Side-chain swaps in a minibinder against a DUF302 domain-containing protein

A helical glutamine sits in the middle of our site on the target, a DUF302 domain-containing protein, offering an amide for hydrogen bonding and a flank to lean against. Around it lie aliphatic side chains, a strand edge and several acidic residues.

Target sequence: MKRASLSVLIITLLLSCQAKGQDGFHKLKSIHSIDETVGKLSNVLKAKGMTIFSVIDHQQGALAVDMELRRTTLVIFGSPKVGTKLMQCDQRVGYALPLKMLIWQDDAGIIWLGYRDPSKLKTEYDLESCSETIEKVKSAMSNFATAATS

Starting binder, a helical chain of 63 residues: GETYAEFRERFLRKAAAASPQAYQQALYLFDLLEENVKDPATFERRFRLLKASMERHFRVVYQ

Modelled complex:
């Protein structure tokens, strides 16, 4: 009986960690279709001088291996100027770059755009001297997300 | 309609003209389909879905 109570606590902690995998992850509902949301994001990124390194449609991979996946598209983008500033503070942040946004359809049919809060990089890397750059990145990503979803 | 072999050739040319990344992504998906889907009827169904998805994606990203 005491071991059953501990086992329930362990299972609850694992479920909490899985649910908290979205903590620090910003997401917005899109009023547009997933294709329109991806297109609008691409347009604003280009208009703001970002390079789009890759757009990965994960559903294509699922289709190609005969599996089912709701629409899930990853947009990978950045700027060498911004990336270099961050890596000059802590070269290891290059592991977390380039930045990216995910656009997906959930099981209720809602289209989401999500991205990791760039300020979380300051908890993982030594970026104190880059705080101004991090705040600019955070503001820019919020603006890109709003432009793509509204 | 367009066969798989015809689509593969046409799309790889279009993707190559757009960027090396578009070409590599297309080639990867075609290789995956050929390697993982052996049943001909399943292959045809997945091909049709993949073709529609790849054409939409290309239009959104590279158009």
């Amino acid at each position: 009986m005491k071991r059953a109570s501990l086992s329930v606590l362990i299972i609850t902690l694992l479920l909490s960690c899985q649910a908290k995998g979205q903590d620090g992850f910003h997401k917005l509902k899109s009023i547009h279709s997933i294709d329109e949301t991806v297109g609008k994001l691409s347009n604003v990124l280009k208009a703001k001088g970002m390079t789009i390194f890759s757009v990965i449609d994960h559903q294509q991979g699922a289709l190609a291996v005969d599996m089912e996946l709701r629409r899930t598209t990853l947009v990978i983008f950045g700027s060498p100027k911004v990336g270099t500033k961050l890596m000059q503070c802590d070269q290891r942040v290059g592991y977390a770059l380039p930045l990216k946004m995910l656009i997906w359809q959930d099981d209720a049919g809602i289209i989401w755009l999500g991205y990791r809060d760039p300020s979380k990089l300051k908890t993982e890397y030594d970026l104190e001297s880059c705080s101004e750059t991090i705040e600019k990145v955070k503001s820019a990503m919020s603006n890109f997300a709003t432009a793509a979803t509204s | 309609g367009e066969t798989y072999a015809e689509f593969r050739e046409r799309f790889l040319r279009k993707a190559a003209a757009a960027s090396p990344q578009a070409y590599q992504q297309a080639l990867y998906l075609f290789d995956l389909l050929e390697e993982n889907v052996k049943d001909p009827a399943t292959f045809e169904r997945r091909f049709r879905l993949l073709k529609a998805s790849m054409e939409r994606h290309f239009r959104v990203v590279y158009q």

Binder helices 2 and 3 lie against the target helix carrying that glutamine, Q60, along with L63, A64 and V65. To one side, binder R46 pairs with target D66 and E68. To the other, the binder reaches the target's strand at S54 and V55 and another helix at D35 and V38.

All structures here are models, and the effects on binding are computed estimates that no experiment has tested. Each mutant is built on the best design so far, called the baseline, and every swap is in the binder.

1. Applied to the starting design, L29→I + L49→V is predicted to favor binding. On helix 2, isoleucine rests against target Q60 as leucine did. On helix 3, the shorter valine nearly lets go of target L63, while neighboring binder L50 picks up target L63 and A64. That repacking may be the benefit, though neither swap is tested alone. Both go into the baseline.

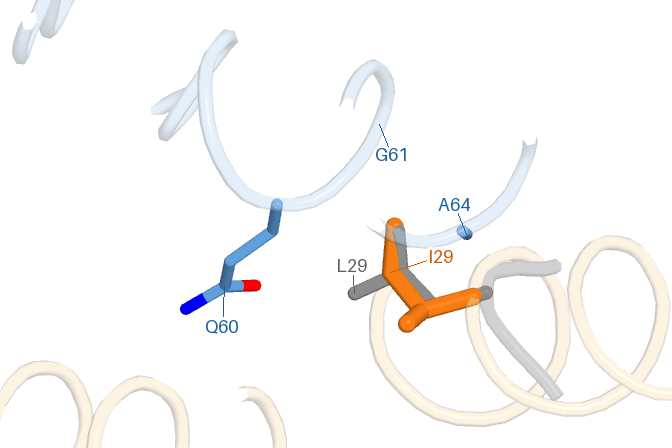
L29→I beside target Q60, G61 and A64, with the old side chain gray, the new one orange and target residues blue. Here and below, any dashes link polar atoms that lie close in one sampled model; the text follows the consensus of the predictions, so the two can differ.

2. Bearing T42→N + V49→T + L50→E + V60→A, the binder is expected to bind far less strongly. It can no longer be placed reliably on the target. T42 and V49 made only glancing contact, but L50 covered target Q60, L63 and A64, and V60 met target D35 and V38. Helix 3 probably suffers from trading nonpolar surface for polar, charged or smaller groups.

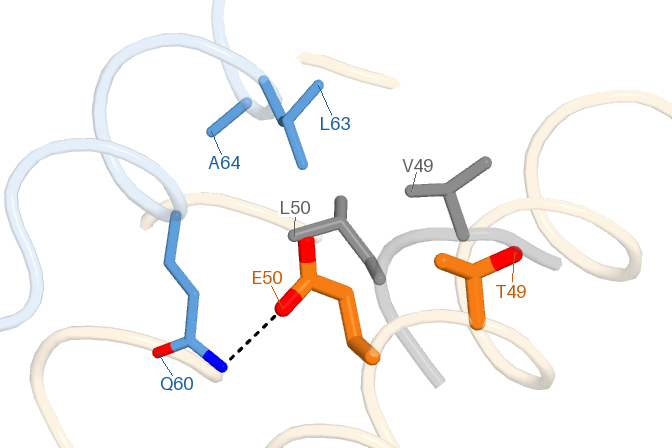
L50→E and V49→T with target Q60, L63 and A64.

3. The mutant with I29→Q + V61→Y falls far short of the baseline in the prediction. I29 lay against target Q60, and V61, near the end of helix 3, against target V55. An amide at one position or a large ring at the other may fit poorly, but there is no dependable complex to inspect.

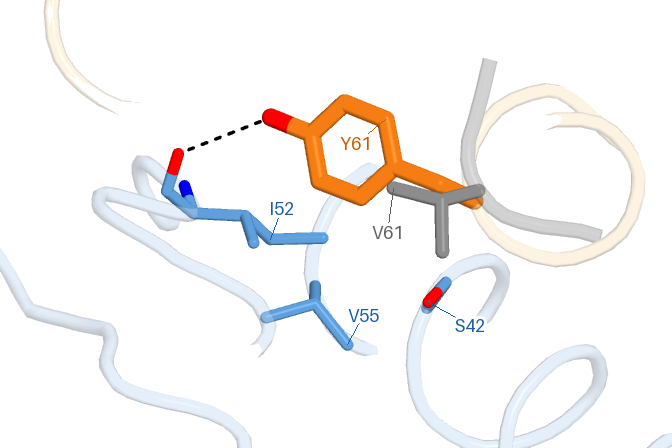
V61→Y with target S42, I52 and V55.

4. On the same baseline, N36→A + V60→K strongly disfavors modeled binding. Alanine shortens the helix 2 side chain that reached target V65. Lysine might seem a good partner for target D35, but the valine it replaces also touched nonpolar V38 there. The docking becomes uncertain, so lost packing is only a plausible explanation.

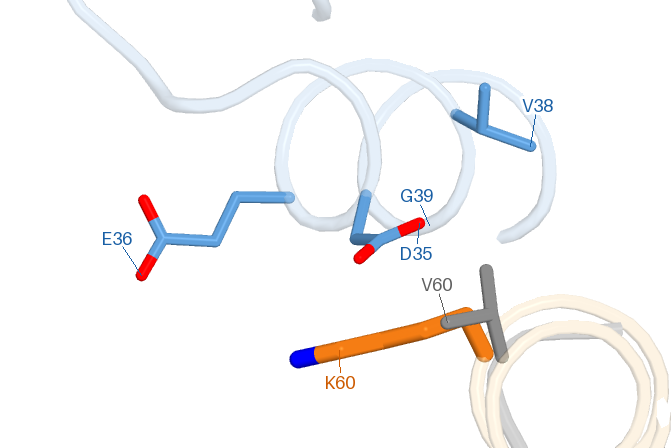
V60→K with target D35, E36, V38 and G39.

5. With I29→V + L33→Q + R46→L + R56→A, the binder has much weaker predicted affinity. No convincing arrangement emerges. Two helix 3 arginines are gone: R46, which bridged to target D66 and E68, and R56, which bridged to target D35. Leaving those acids unpaired is probably costly, although the helix 2 side chains facing target Q60 and A64 change too.

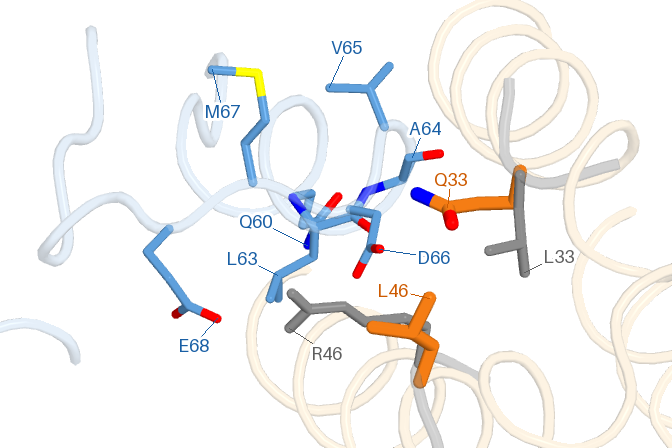
R46→L and L33→Q, laid onto the earlier design's pose, with target Q60 and L63 through E68.

6. The binder bearing L50→A + S53→P is computed to underperform the baseline by a wide margin. Alanine cuts back the leucine covering target Q60, L63 and A64. Proline removes the hydroxyl of a serine that hydrogen-bonded to target Q60, and it tends to distort a helix. Either could explain why the binder finds no clear seat.

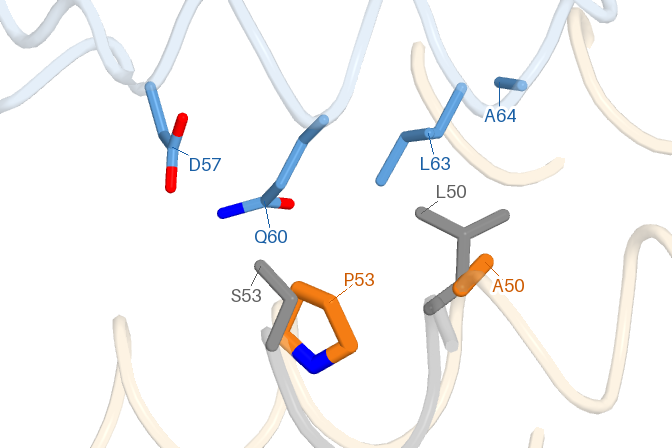
L50→A and S53→P with target D57, Q60, L63 and A64.

7. Introduced into the baseline, V37→I + V49→L favors binding in the model. In the loop between helices 2 and 3, valine only grazed target A64 and D66, whereas isoleucine settles against D66. The restored L49 regains full contact with target L63, and binder S53 adds a hydrogen bond to target D57. An extra carbon at each position seems to close small gaps. Both swaps are kept.

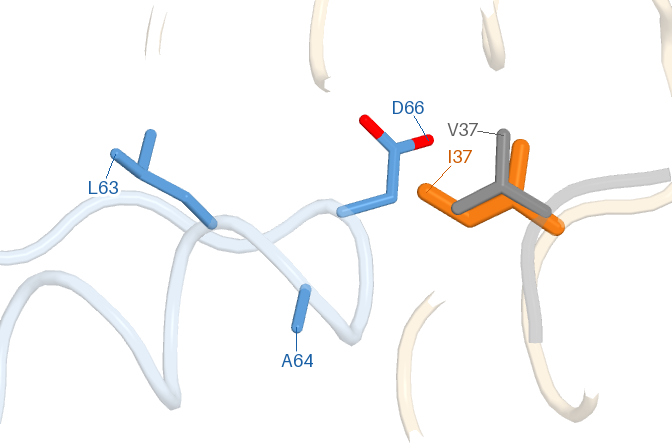
V37→I with target L63, A64 and D66.

8. Carrying Y4→F + I29→Y + F30→L + A41→E, the binder is predicted to bind more strongly. Y29 extends across target Q60 to G61, where the absence of a side chain plausibly leaves room for a ring. Binder L32 regains contact with target V65, while L50 loses target L63 and A64. Positions 4, 30 and 41, on helices 1, 2 and 3, make no lasting target contact before or after, but could act through the fold, so tyrosine cannot take sole credit. All four swaps carry forward.

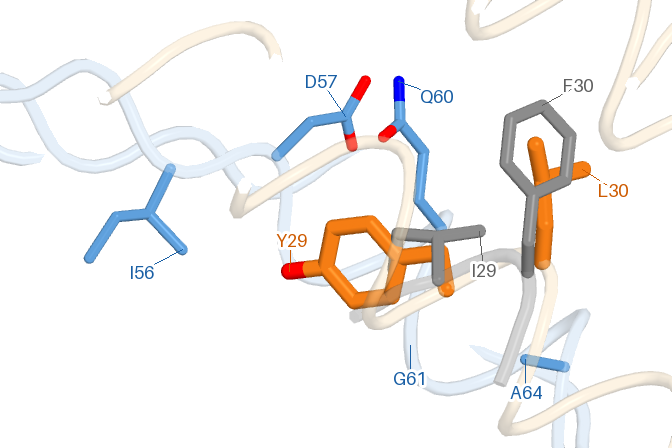
I29→Y and F30→L with target I56, D57, Q60, G61 and A64.

9. The mutant with L32→I + L33→T + L50→H + V61→E models far worse than the new baseline. Its position on the target is unresolved. L32 and L33 lined the target's A64 and V65 patch, L50 met target Q60, and V61 met target V55. Added polarity probably suits these packing roles badly, and β-branched residues may also weaken helix 2.

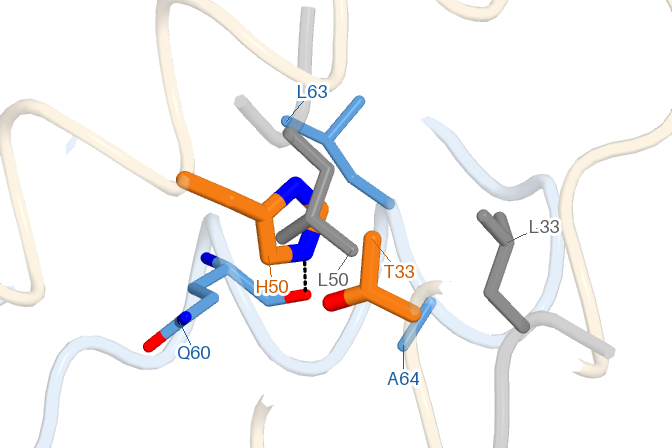
L50→H and L33→T with target Q60, L63 and A64.

10. Applied to the baseline, F11→M + H57→Q is expected to disfavor binding heavily. Position 11, on helix 1, has no stable target contact either way. On helix 3, histidine lay against target V55; glutamine instead hydrogen-bonds to that residue's backbone and to target Q60. The backbone of binder V61 also bonds to target K46. However, binder Q25 loses its bond to target S54, S53 its backbone bond to target Q60, and V60 its contact with target V38. The new hydrogen bonds apparently do not repay these losses.

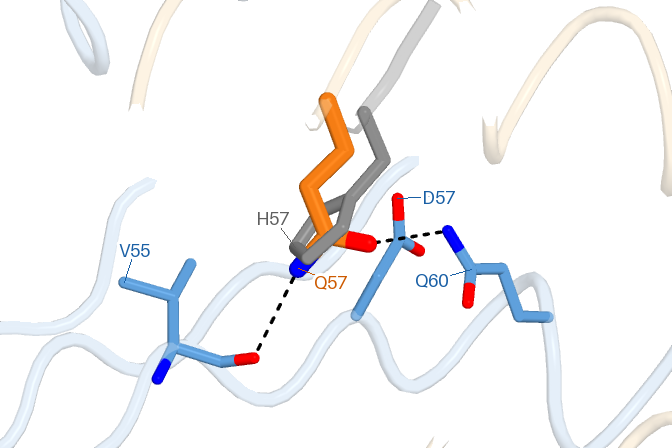
H57→Q with target V55, D57 and Q60.

11. Bearing Y29→P + L33→F + N36→Q + L49→F, the binder shows far weaker computed binding. Proline takes away the ring over target Q60 and G61 and may kink helix 2. The other swaps put larger side chains opposite target A64, V65 and L63. Distortion and crowding are both reasonable guesses, with no trustworthy complex to decide between them.

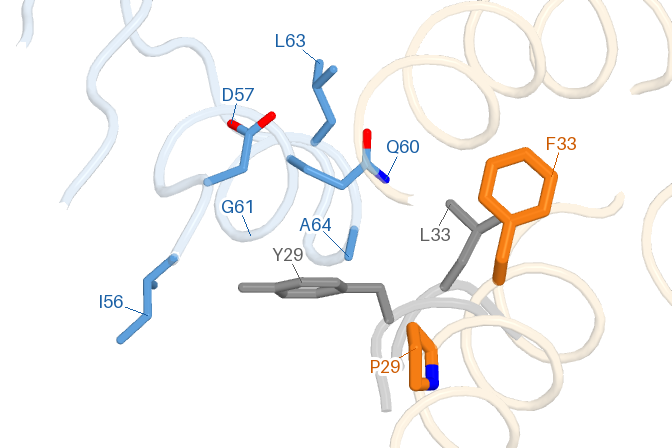
Y29→P and L33→F with target residues including Q60, G61, L63 and A64.

12. The binder with Y29→S + I37→K + L49→I + L50→Y is predicted to trail the baseline badly. It adopts no well-defined binding mode. Serine is unlikely to span target Q60 and G61 as tyrosine did, and the leucines facing target L63 and Q60 both change shape. Any attraction between the new loop lysine and target D66 is evidently too little to compensate.

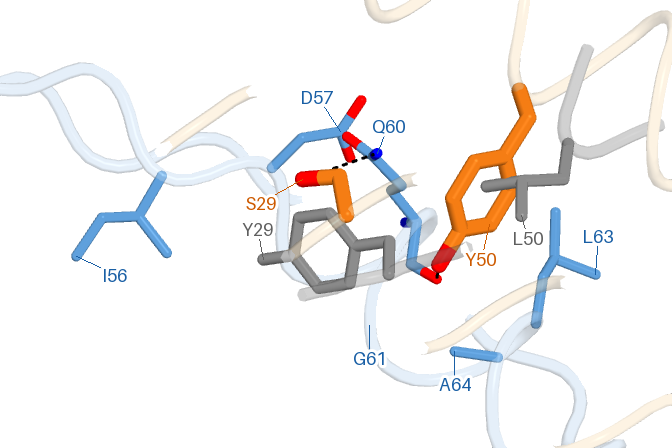
Y29→S and L50→Y with target residues including Q60, G61, L63 and A64.

13. Made on the baseline, L32→Q + I37→L + R56→K + V61→L sharply disfavors predicted binding. The swaps facing target D66, D35 and V55 conserve chemistry while altering shape, whereas L32→Q brings an amide to nonpolar target A64 and V65. That mismatch is the natural suspect, but it is not isolated, and the modeled placement is too uncertain to confirm it.

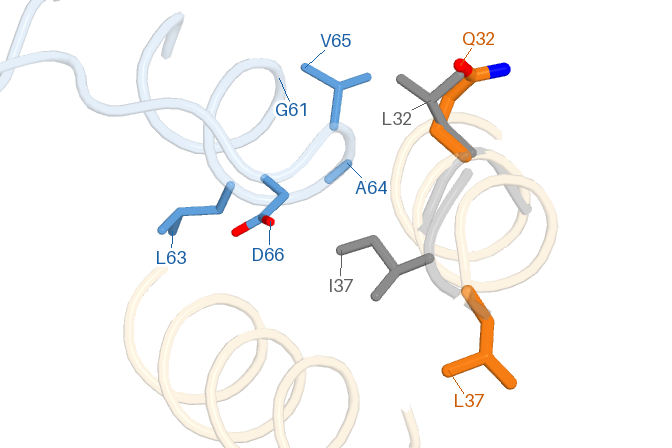
L32→Q and I37→L, laid onto the earlier design's pose, with target G61 and L63 through D66.

14. With L32→I + L33→A + L49→F + S53→K, the binder is expected to hold the target much less tightly. Again it lacks a credible docking. The small S53 hydrogen-bonded to target D57 and Q60, a geometry that lysine probably cannot copy despite its complementary charge. The other swaps simultaneously reshape the leucine surface over target L63, A64 and V65.

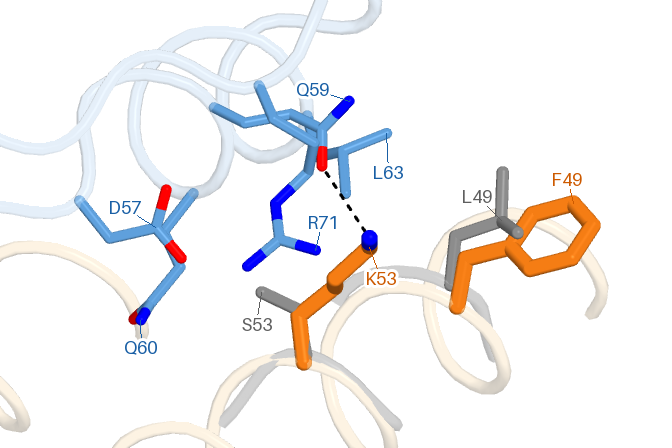
S53→K and L49→F with target D57, Q59, Q60, L63 and R71.

15. The mutant bearing L32→A + R56→K + H57→F + V60→L greatly underperforms the baseline in the calculation. Lysine keeps the salt bridge to target D35 without arginine's close approach to target R71, and phenylalanine contacts target V55 and D57. But alanine gives up target V65 and only brushes A64, and leucine misses target V38. Binder Q25 also loses its bond to target S54, and S53 loses its bond to target D57 and its backbone bond to Q60. These scattered losses seem to outweigh the local gains.

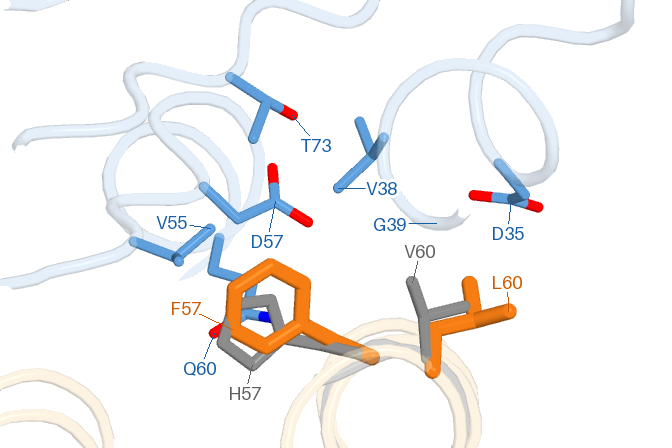
H57→F and V60→L with target residues including D35, V38, V55 and D57.

16. Added to the baseline, L33→H + T42→M + R46→D + L50→Y is strongly unfavorable for modeled binding. Aspartate puts a negative charge where arginine paired with target D66 and E68, so repulsion is likely. Rings also replace the leucines on target A64 and Q60, and methionine replaces a threonine that skimmed target D66. No reliable structure results, and the effects cannot be separated.

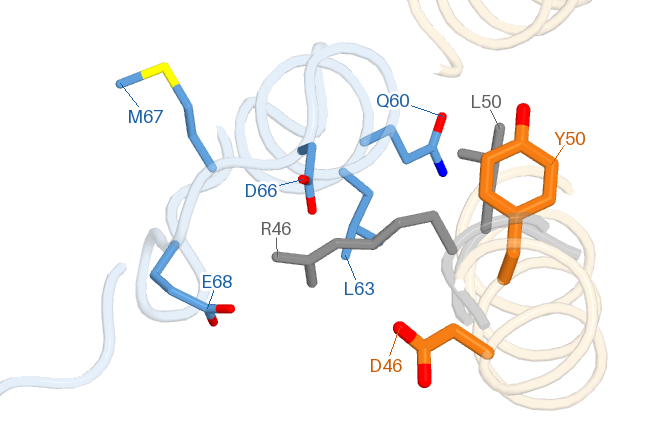
R46→D and L50→Y, laid onto the earlier design's pose, with target Q60, L63, D66, M67 and E68.

17. Carrying R46→K + L49→N, the binder is predicted to bind far more weakly. Lysine preserves the salt bridges to target D66 and E68 but loses arginine's contact with target L63. Asparagine still touches L63, though with a polar group, and binder Q25 loses its hydrogen bond to the backbone of target V55. Keeping the charge pairs is apparently not enough when the nonpolar cover over L63 thins.

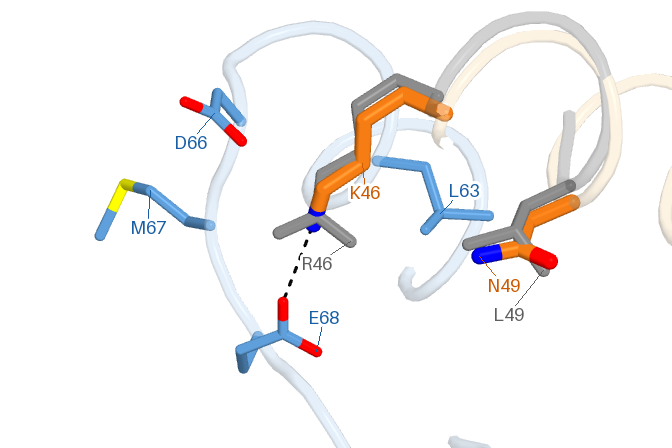
R46→K and L49→N with target L63, D66, M67 and E68.

The best design overall is mutant 8, which differs from the start by Y4→F + L29→Y + F30→L + V37→I + A41→E. It is predicted to be far better than the starting binder, and its interface is modeled with confidence.

Final sequence: GETFAEFRERFLRKAAAASPQAYQQALYYLDLLEENIKDPETFERRFRLLKASMERHFRVVYQ

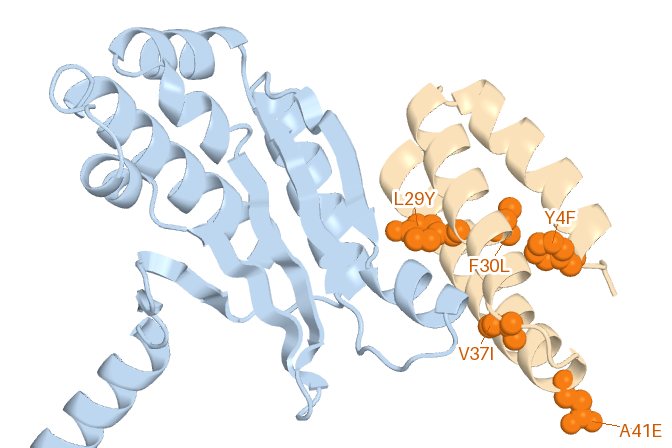
The whole final complex, with the target pale blue, the binder pale orange and side chains that differ from the start as orange spheres.

The predictions favor a close, largely aliphatic cover over the target helix from Q60 to V65, supplied by binder leucines 32, 33, 49 and 50, with N36 at the edge. Binder position 29 accepts leucine, isoleucine or tyrosine, the best design using the ring to reach target G61. Position 49 tolerates valine, and isoleucine suits loop position 37 against target D66. At the other end, binder H57 and V61 cover target V55, and a compact valine at 60 meets target D35 and V38.

Among polar contacts, the models favor binder Q25 bonded to the target strand, a small hydroxyl at 53 for target D57 and Q60, and arginines at 46 and 56 facing the target's D66/E68 pair and D35, respectively. Because the swaps came in groups, these preferences remain inferences. Taken together, the predictions argue against proline in the contact helices, an acid at 46, polar, truncated or aromatic replacements for the interface leucines, and charges or hydrogen bonds bought at the expense of existing packing.